Biochemist: The target is an anti-sigma factor antagonist: MPQGPPPAAAIAARADGHLKVAVSGEIDILSAPQLRVTLEEAFSDGCRVVEVDFSGVEFCDCYGLGVLLEARRRAADQGTVLRLVSVTSPLVQRLLHHRYSGGPARPAPRSEQPKDSLILSSLI

The starting minibinder is: MMEVARLLKEIAKAISKIEDEEDADKAYSIEDYAINKLIYYGLSIEEMLKVLEKALKEVEKILNQ

Structural biologist: Every structure and outcome here is a computed prediction, not a laboratory measurement.

Biochemist: Binder Ala5 and Leu8 touch target Leu30 and Ile29 respectively, and Glu19 grazes target Arg94. Does mutating alanine 5 to threonine, leucine 8 to tyrosine and glutamate 19 to serine reduce affinity?

Structural biologist: Yes, predicted affinity falls, with no reliable placement on the target. Tyrosine may be too bulky there. The starting design remains the parent, the best so far, on which each variant is built.

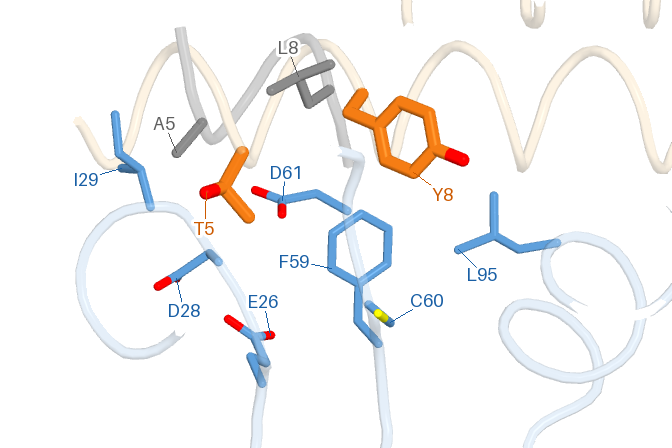
Leucine 8 to tyrosine and alanine 5 to threonine near target Ile29, with old side chains gray, new ones orange and target residues blue. Dashes in these pictures mark polar contacts in a single prediction; the discussion ignores those that don't recur across predictions.

Biochemist: Binder Ile39, in helix 2, rests against target Tyr63. Tell me whether isoleucine 39 to tyrosine affects binding.

Structural biologist: It doesn't appear to in the prediction, so the parent stays. The tyrosine holds no steady contact, suggesting that isoleucine's contributes little.

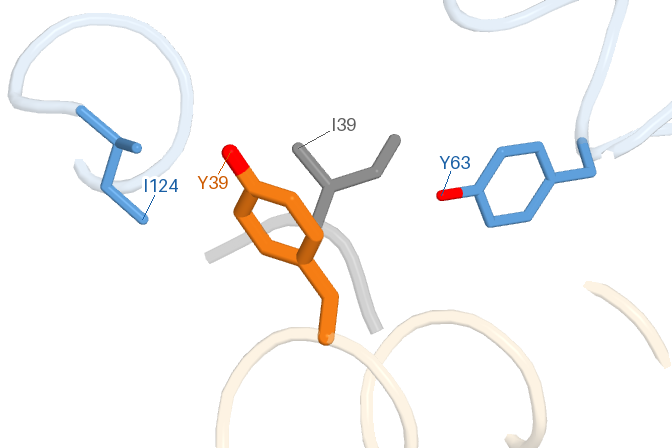
Isoleucine 39 to tyrosine, with target Tyr63 and Ile124.

Biochemist: Binder Asp25, in helix 2, touches target His98. Is it true that aspartate 25 to glutamate would leave binding unaffected?

Structural biologist: No, predicted binding drops sharply, and no clear arrangement emerges. The charge is unchanged, so the extra length is probably responsible.

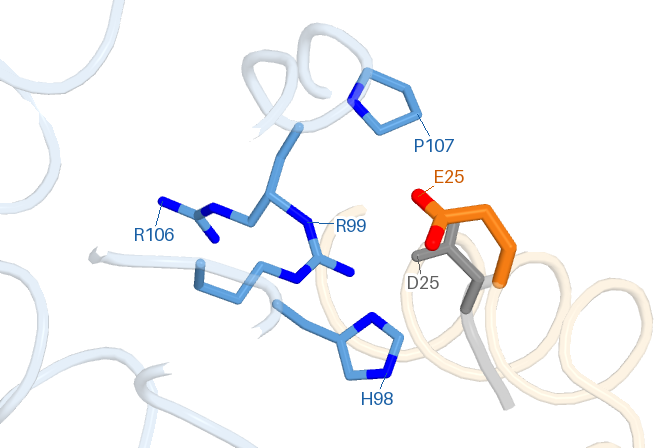
Aspartate 25 to glutamate, with target His98 and Arg99.

Biochemist: Binder Glu21 and Asp32 form salt bridges with target Arg94 and Arg99 respectively, while Ile35 and Ile39 touch target Tyr63. Do glutamate 21 to arginine, aspartate 32 to asparagine, isoleucine 35 to leucine and isoleucine 39 to alanine reduce affinity?

Structural biologist: Yes, predicted affinity falls steeply, leaving the placement uncertain. Removing two acids that face arginines is a plausible cause.

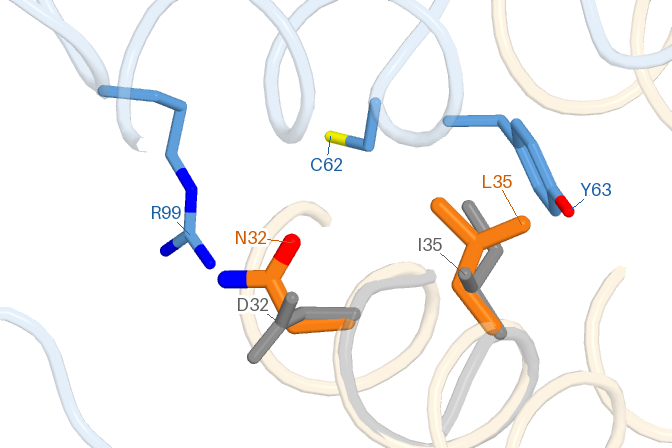
Aspartate 32 to asparagine and isoleucine 35 to leucine, overlaid on the parent's pose by target Cys62, Tyr63 and Arg99.

Biochemist: Binder Lys9 pairs with target Glu26, while Ile15's backbone and Glu21 hold target Arg94. Tell me whether lysine 9 to threonine, isoleucine 15 to tryptophan and glutamate 21 to aspartate affect binding.

Structural biologist: They seem to: modelled binding weakens greatly, without a dependable pose. The shorter side chains at 9 and 21 may not reach their partners.

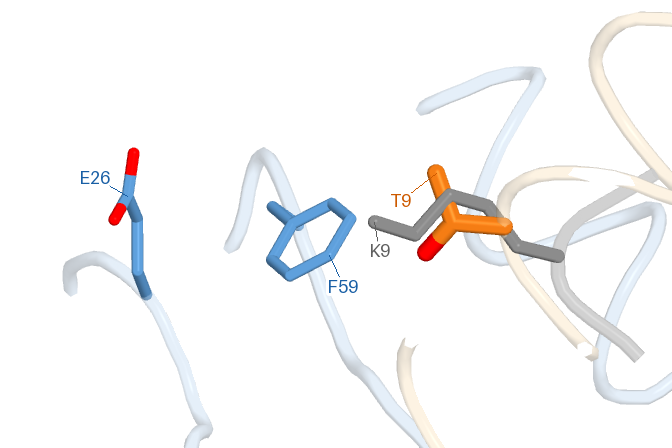
Lysine 9 to threonine, with target Glu26 and Phe59.

Biochemist: Binder Ser16 and Glu19 graze target Arg94, Tyr28 lies against target Leu95, His98 and Arg99, and Ile35 meets target Cys62 and Tyr63. Would serine 16 to methionine, glutamate 19 to tryptophan, tyrosine 28 to tryptophan and isoleucine 35 to phenylalanine leave binding unaffected?

Structural biologist: No, binding is expected to drop. The new contacts are unresolved, but larger rings could crowd helix 2's contact face.

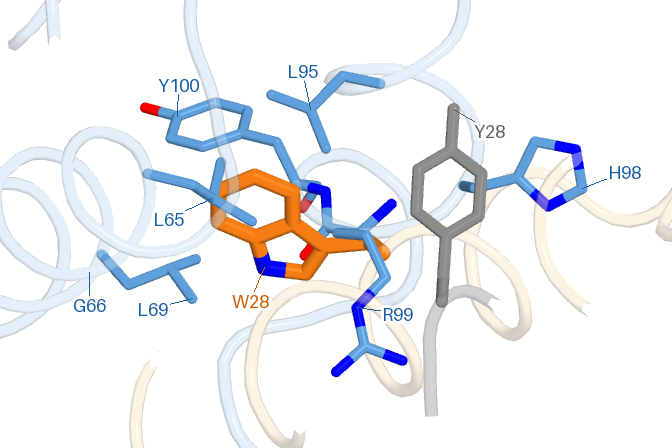
Tyrosine 28 to tryptophan, overlaid on the parent's pose by target Leu95, His98 and Arg99.

Biochemist: Binder Leu8, Asp25 and Ile39 touch target Ile29, His98 and Tyr63 respectively; Lys37 has no steady partner. Do leucine 8 to phenylalanine, aspartate 25 to lysine, lysine 37 to isoleucine and isoleucine 39 to leucine reduce affinity?

Structural biologist: Yes, greatly, in a prediction that cannot place the binder securely. Lysine at 25 may suit the nearby target arginines poorly.

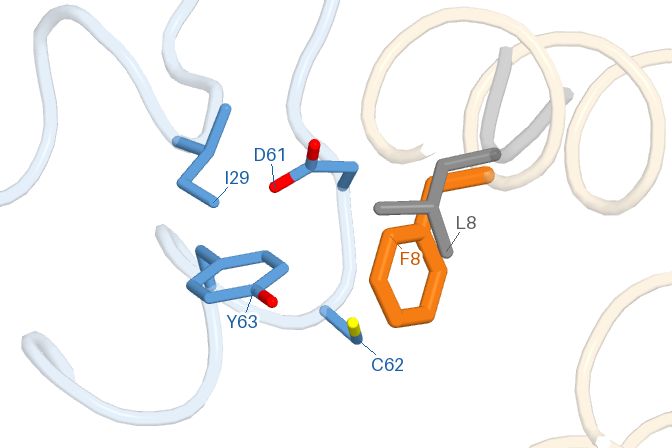
Leucine 8 to phenylalanine, with target Ile29 and Asp61.

Biochemist: Binder Ala12 touches target Phe59, Lys17 lacks a steady partner, Asp20 skims target Arg94, and Tyr28 sits against target Leu95. Tell me whether alanine 12 to leucine, lysine 17 to arginine, aspartate 20 to leucine and tyrosine 28 to phenylalanine affect binding.

Structural biologist: They seem to: predicted binding weakens, with no settled geometry. Perhaps leucine overfills the space at 12, though no mutation is isolated.

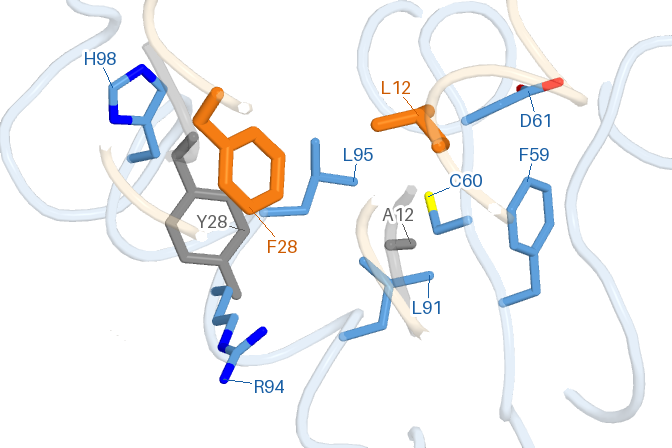
Tyrosine 28 to phenylalanine and alanine 12 to leucine, with target Phe59, Leu95 and His98.

Biochemist: Binder Lys9 engages target Glu26, Ile15 and Glu21 engage target Arg94, and Asn36 holds nothing steadily. Would lysine 9 to glutamine, isoleucine 15 to valine, glutamate 21 to asparagine and asparagine 36 to glutamate leave binding unaffected?

Structural biologist: No, computed binding drops heavily, and the pose is doubtful. Neutral amides probably cannot replace the salt bridges.

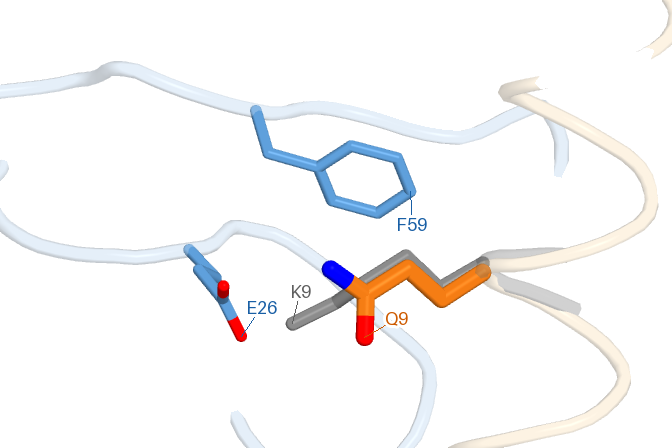
Lysine 9 to glutamine, overlaid on the parent's pose by target Glu26 and Phe59.

Biochemist: In the binder's first loop, Ile18's backbone hydrogen-bonds to target Arg94, which Glu19 brushes. Binder Lys37 and Val51 lack steady contacts. Do isoleucine 18 to proline, glutamate 19 to arginine, lysine 37 to arginine and valine 51 to methionine reduce affinity?

Structural biologist: Yes, predicted affinity is far lower, with no trustworthy complex. Proline might distort the loop, and arginine at 19 might repel target Arg94.

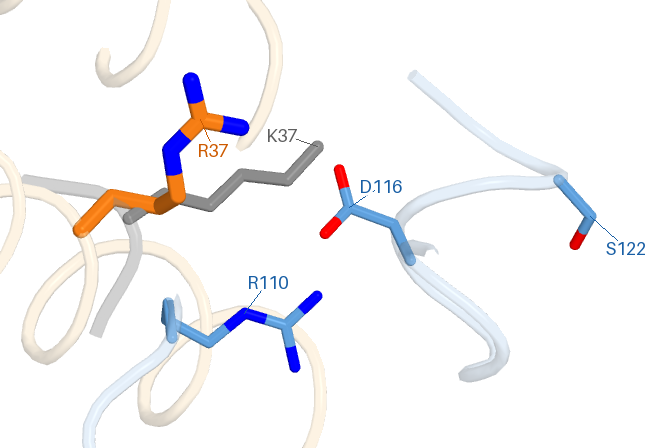
Lysine 37 to arginine, with target Arg110, Asp116 and Ser122.

Biochemist: Binder Lys17 ends helix 1 without a steady target contact. Tell me whether lysine 17 to tryptophan affects binding.

Structural biologist: It seems to: modelled binding is much weaker and the placement unclear. The contacts don't explain this.

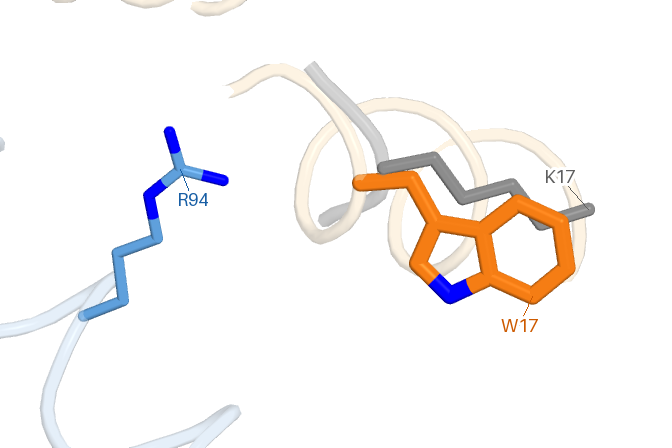
Lysine 17 to tryptophan, overlaid on the parent's pose by target Arg94.

Biochemist: At that same position, would lysine 17 to tyrosine leave binding unaffected?

Structural biologist: No, predicted binding drops, though less than with tryptophan, again without a reliable pose. Lysine may support the binder's own structure better than a ring does.

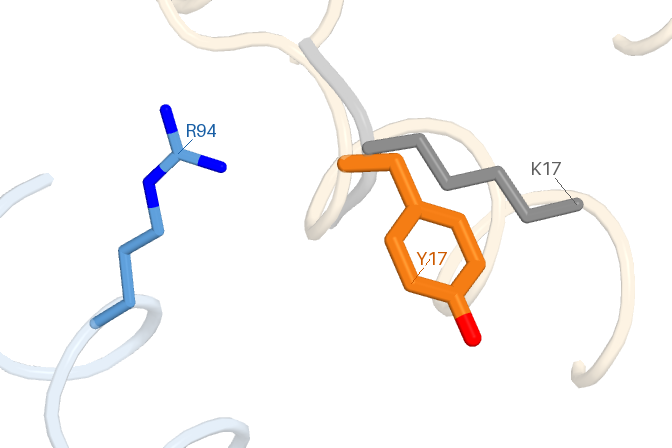
Lysine 17 to tyrosine, overlaid on the parent's pose by target Arg94.

Biochemist: Binder Lys50, in helix 3, touches target Ile124; Lys17 and Tyr41 have no steady partners. Do lysine 17 to histidine, tyrosine 41 to phenylalanine and lysine 50 to arginine reduce affinity?

Structural biologist: Yes, computed affinity falls sharply, and the interface is unresolved. Position 17's sensitivity could contribute.

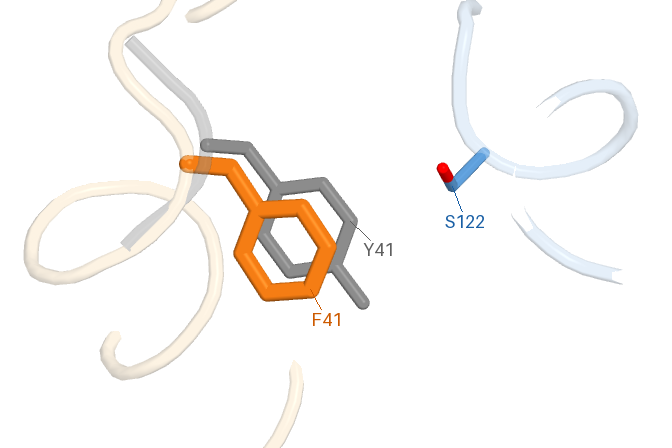
Tyrosine 41 to phenylalanine, overlaid on the parent's pose by target Ser122.

Biochemist: Binder Ile39 still leans on target Tyr63. Tell me whether isoleucine 39 to arginine affects binding.

Structural biologist: It seems to: predicted binding improves, and this variant becomes the parent. The binder shifts, and Arg39 hydrogen-bonds to target Tyr63's backbone. Its long, flexible side chain probably delivers a donor where isoleucine and tyrosine cannot.

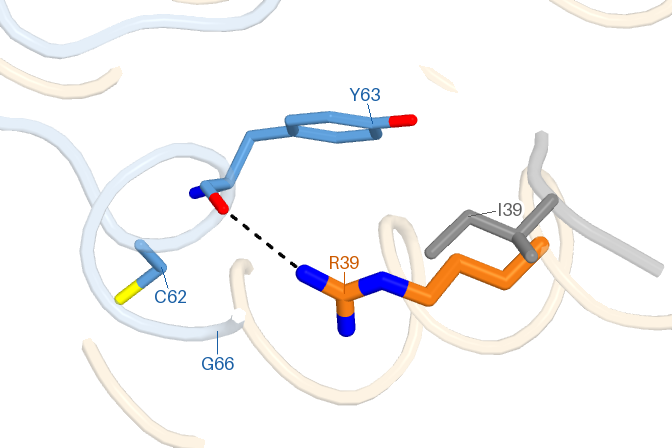
Isoleucine 39 to arginine, with target Cys62, Tyr63 and Gly66.

Biochemist: In this parent, Ile35 touches target Cys62 and Tyr63, Lys37 skims target Leu120, Ser121 and Ile124, and loop residue Leu43 meets target Ile124. Would isoleucine 35 to alanine, lysine 37 to glutamate and leucine 43 to arginine leave binding unaffected?

Structural biologist: No, predicted binding rises greatly, and all three carry forward. Ala35 keeps its partners, while Glu37 and Arg43 hold nothing steadily. The pose shifts, bringing binder Val4, Asp32 and Leu38 against target Ile29, Cys62 and Tyr63 respectively, and taking binder Tyr33 off target Leu120. Alanine may let helix 2 settle closer, but its effect isn't isolated.

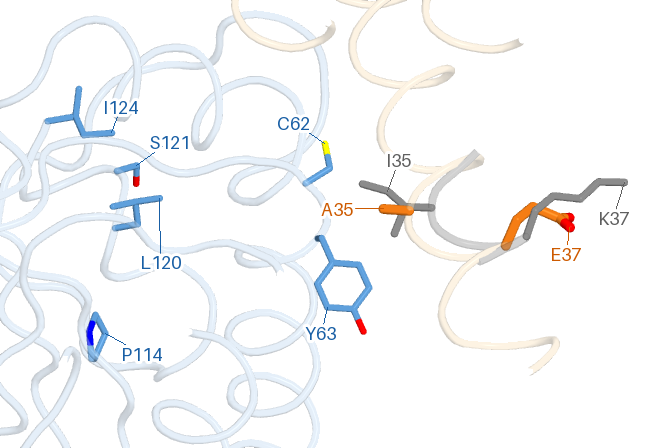
Isoleucine 35 to alanine and lysine 37 to glutamate, with target Cys62, Tyr63 and Leu120.

Biochemist: Binder Lys13, Glu37 and Arg43 lack steady contacts, and Ile18's backbone holds target Arg94. Do lysine 13 to leucine, isoleucine 18 to valine, glutamate 37 to methionine and arginine 43 to leucine reduce affinity?

Structural biologist: No, they raise predicted affinity, giving a new parent. The pose moves again. Val18 keeps the backbone bond, neither leucine finds a steady partner, and Met37 lies against target Leu120. That hydrophobic contact may contribute.

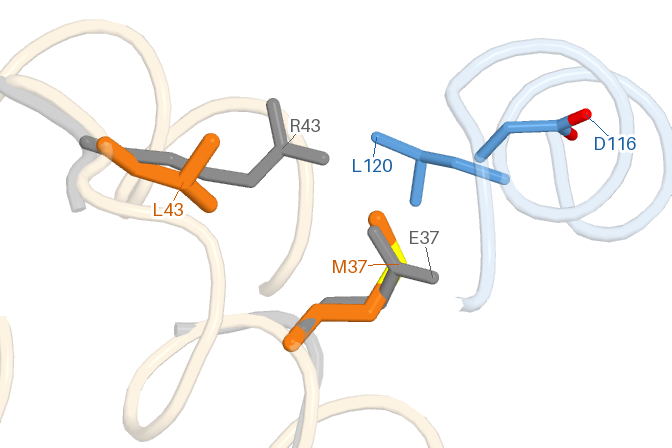
Glutamate 37 to methionine and arginine 43 to leucine by target Asp116 and Leu120, with the old binder overlaid on the new pose.

Biochemist: Binder Ser16 touches target Leu91, Asp25 hydrogen-bonds to target His98, and Tyr40 grazes target Glu70. Binder Glu31 bonds to target Cys62's backbone, near the target's like-charged Asp61. Tell me whether serine 16 to threonine, aspartate 25 to lysine, glutamate 31 to aspartate and tyrosine 40 to methionine affect binding.

Structural biologist: They seem to: modelled binding weakens greatly. Thr16 and Asp31 still touch their partners, Met40 has none, and binder Leu8 gains target Asp61. But Lys25 only brushes target His98, and the hydrogen bonds from 25 and 31 are gone, a likely cause.

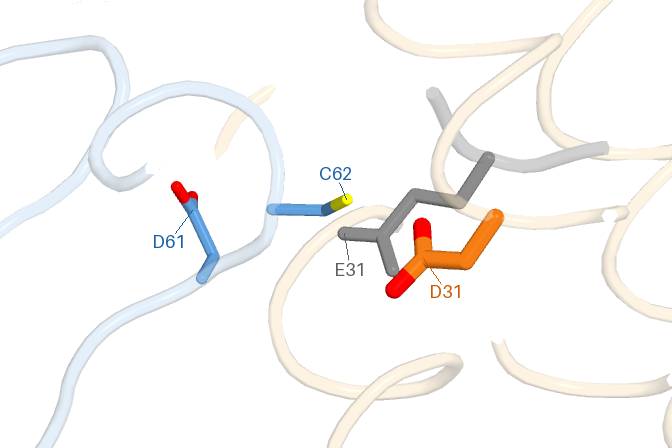
Glutamate 31 to aspartate, with target Asp61 and Cys62.

Biochemist: Binder Glu21 and Tyr28 both engage target Arg94 and His98, Ser29 skims target Arg99, and Lys54 touches target Leu123. Would glutamate 21 to tryptophan, tyrosine 28 to glutamate, serine 29 to tyrosine and lysine 54 to tyrosine leave binding unaffected?

Structural biologist: No, predicted binding drops steeply. Of the new residues, only Trp21 keeps a steady contact, with target Arg99. The pose shifts, separating binder Met1 and Val4 from target Leu30 and Ile29. Losing Glu21's salt bridge and Tyr28's broad contact probably loosens the interface.

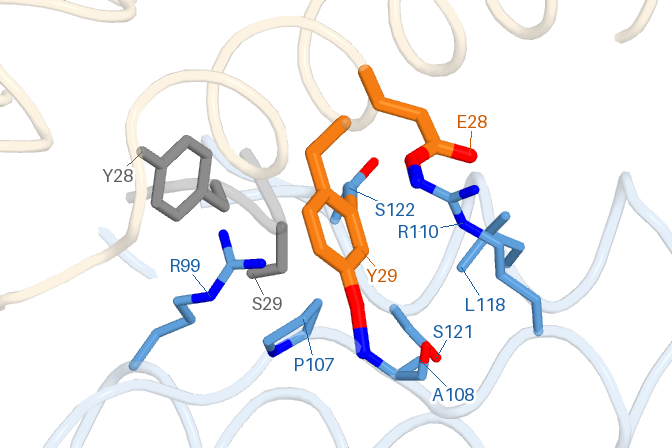
Tyrosine 28 to glutamate and serine 29 to tyrosine by target Arg99, with the old binder overlaid on the new pose.

Biochemist: Binder Asp20 brushes target Arg94, Asp25 bonds to target His98, and Lys54 meets target Leu123. Do aspartate 20 to glutamine, aspartate 25 to threonine and lysine 54 to isoleucine reduce affinity?

Structural biologist: Yes, predicted affinity is far lower, with no dependable placement. Losing Asp25 is a likely reason, since even glutamate there is poorly tolerated.

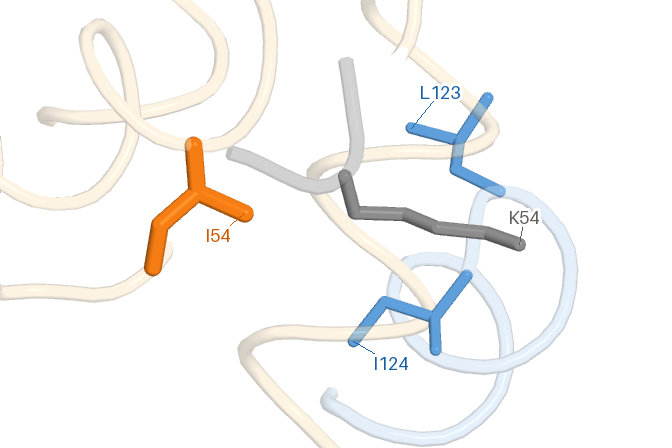
Lysine 54 to isoleucine, overlaid on the parent's pose by target Leu123 and Ile124.

Biochemist: Which design ranks best overall?

Structural biologist: The current parent, which differs from the start by Leu13, Val18, Ala35, Met37 and Arg39. Its predicted binding is far better, and its interface is confidently modelled: MMEVARLLKEIALAISKVEDEEDADKAYSIEDYAANMLRYYGLSIEEMLKVLEKALKEVEKILNQ

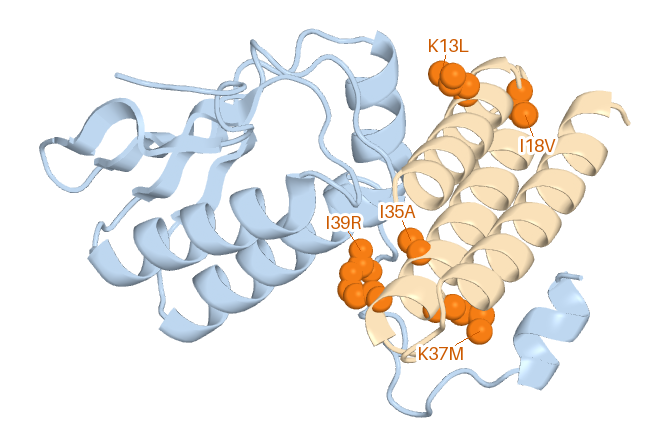
The final complex, with the target pale blue, the binder pale orange and side chains that differ from the start as orange spheres.

Biochemist: What does this target want from a binder?

Structural biologist: The predictions favor acids at binder positions 21, 25 and 32, facing target Arg94, His98 and Arg99, with binder Tyr28 lying across that helix. The binder's backbone at 15 and 18 also holds target Arg94. On helix 1, they favor Leu8 against target Ile29, small residues at 5 and 12, and Lys9 paired with target Glu26.

Around target Cys62 and Tyr63, they favor binder Arg39 and, less certainly, Glu31 and a small Ala35, while Met37 reaches target Leu120. Only Arg39's benefit is isolated. They disfavor lengthening Asp25 or putting tryptophan or tyrosine at 17. Judging from combined mutations, they also disfavor removing salt bridges or adding bulk at 8, 12, 28 and 35.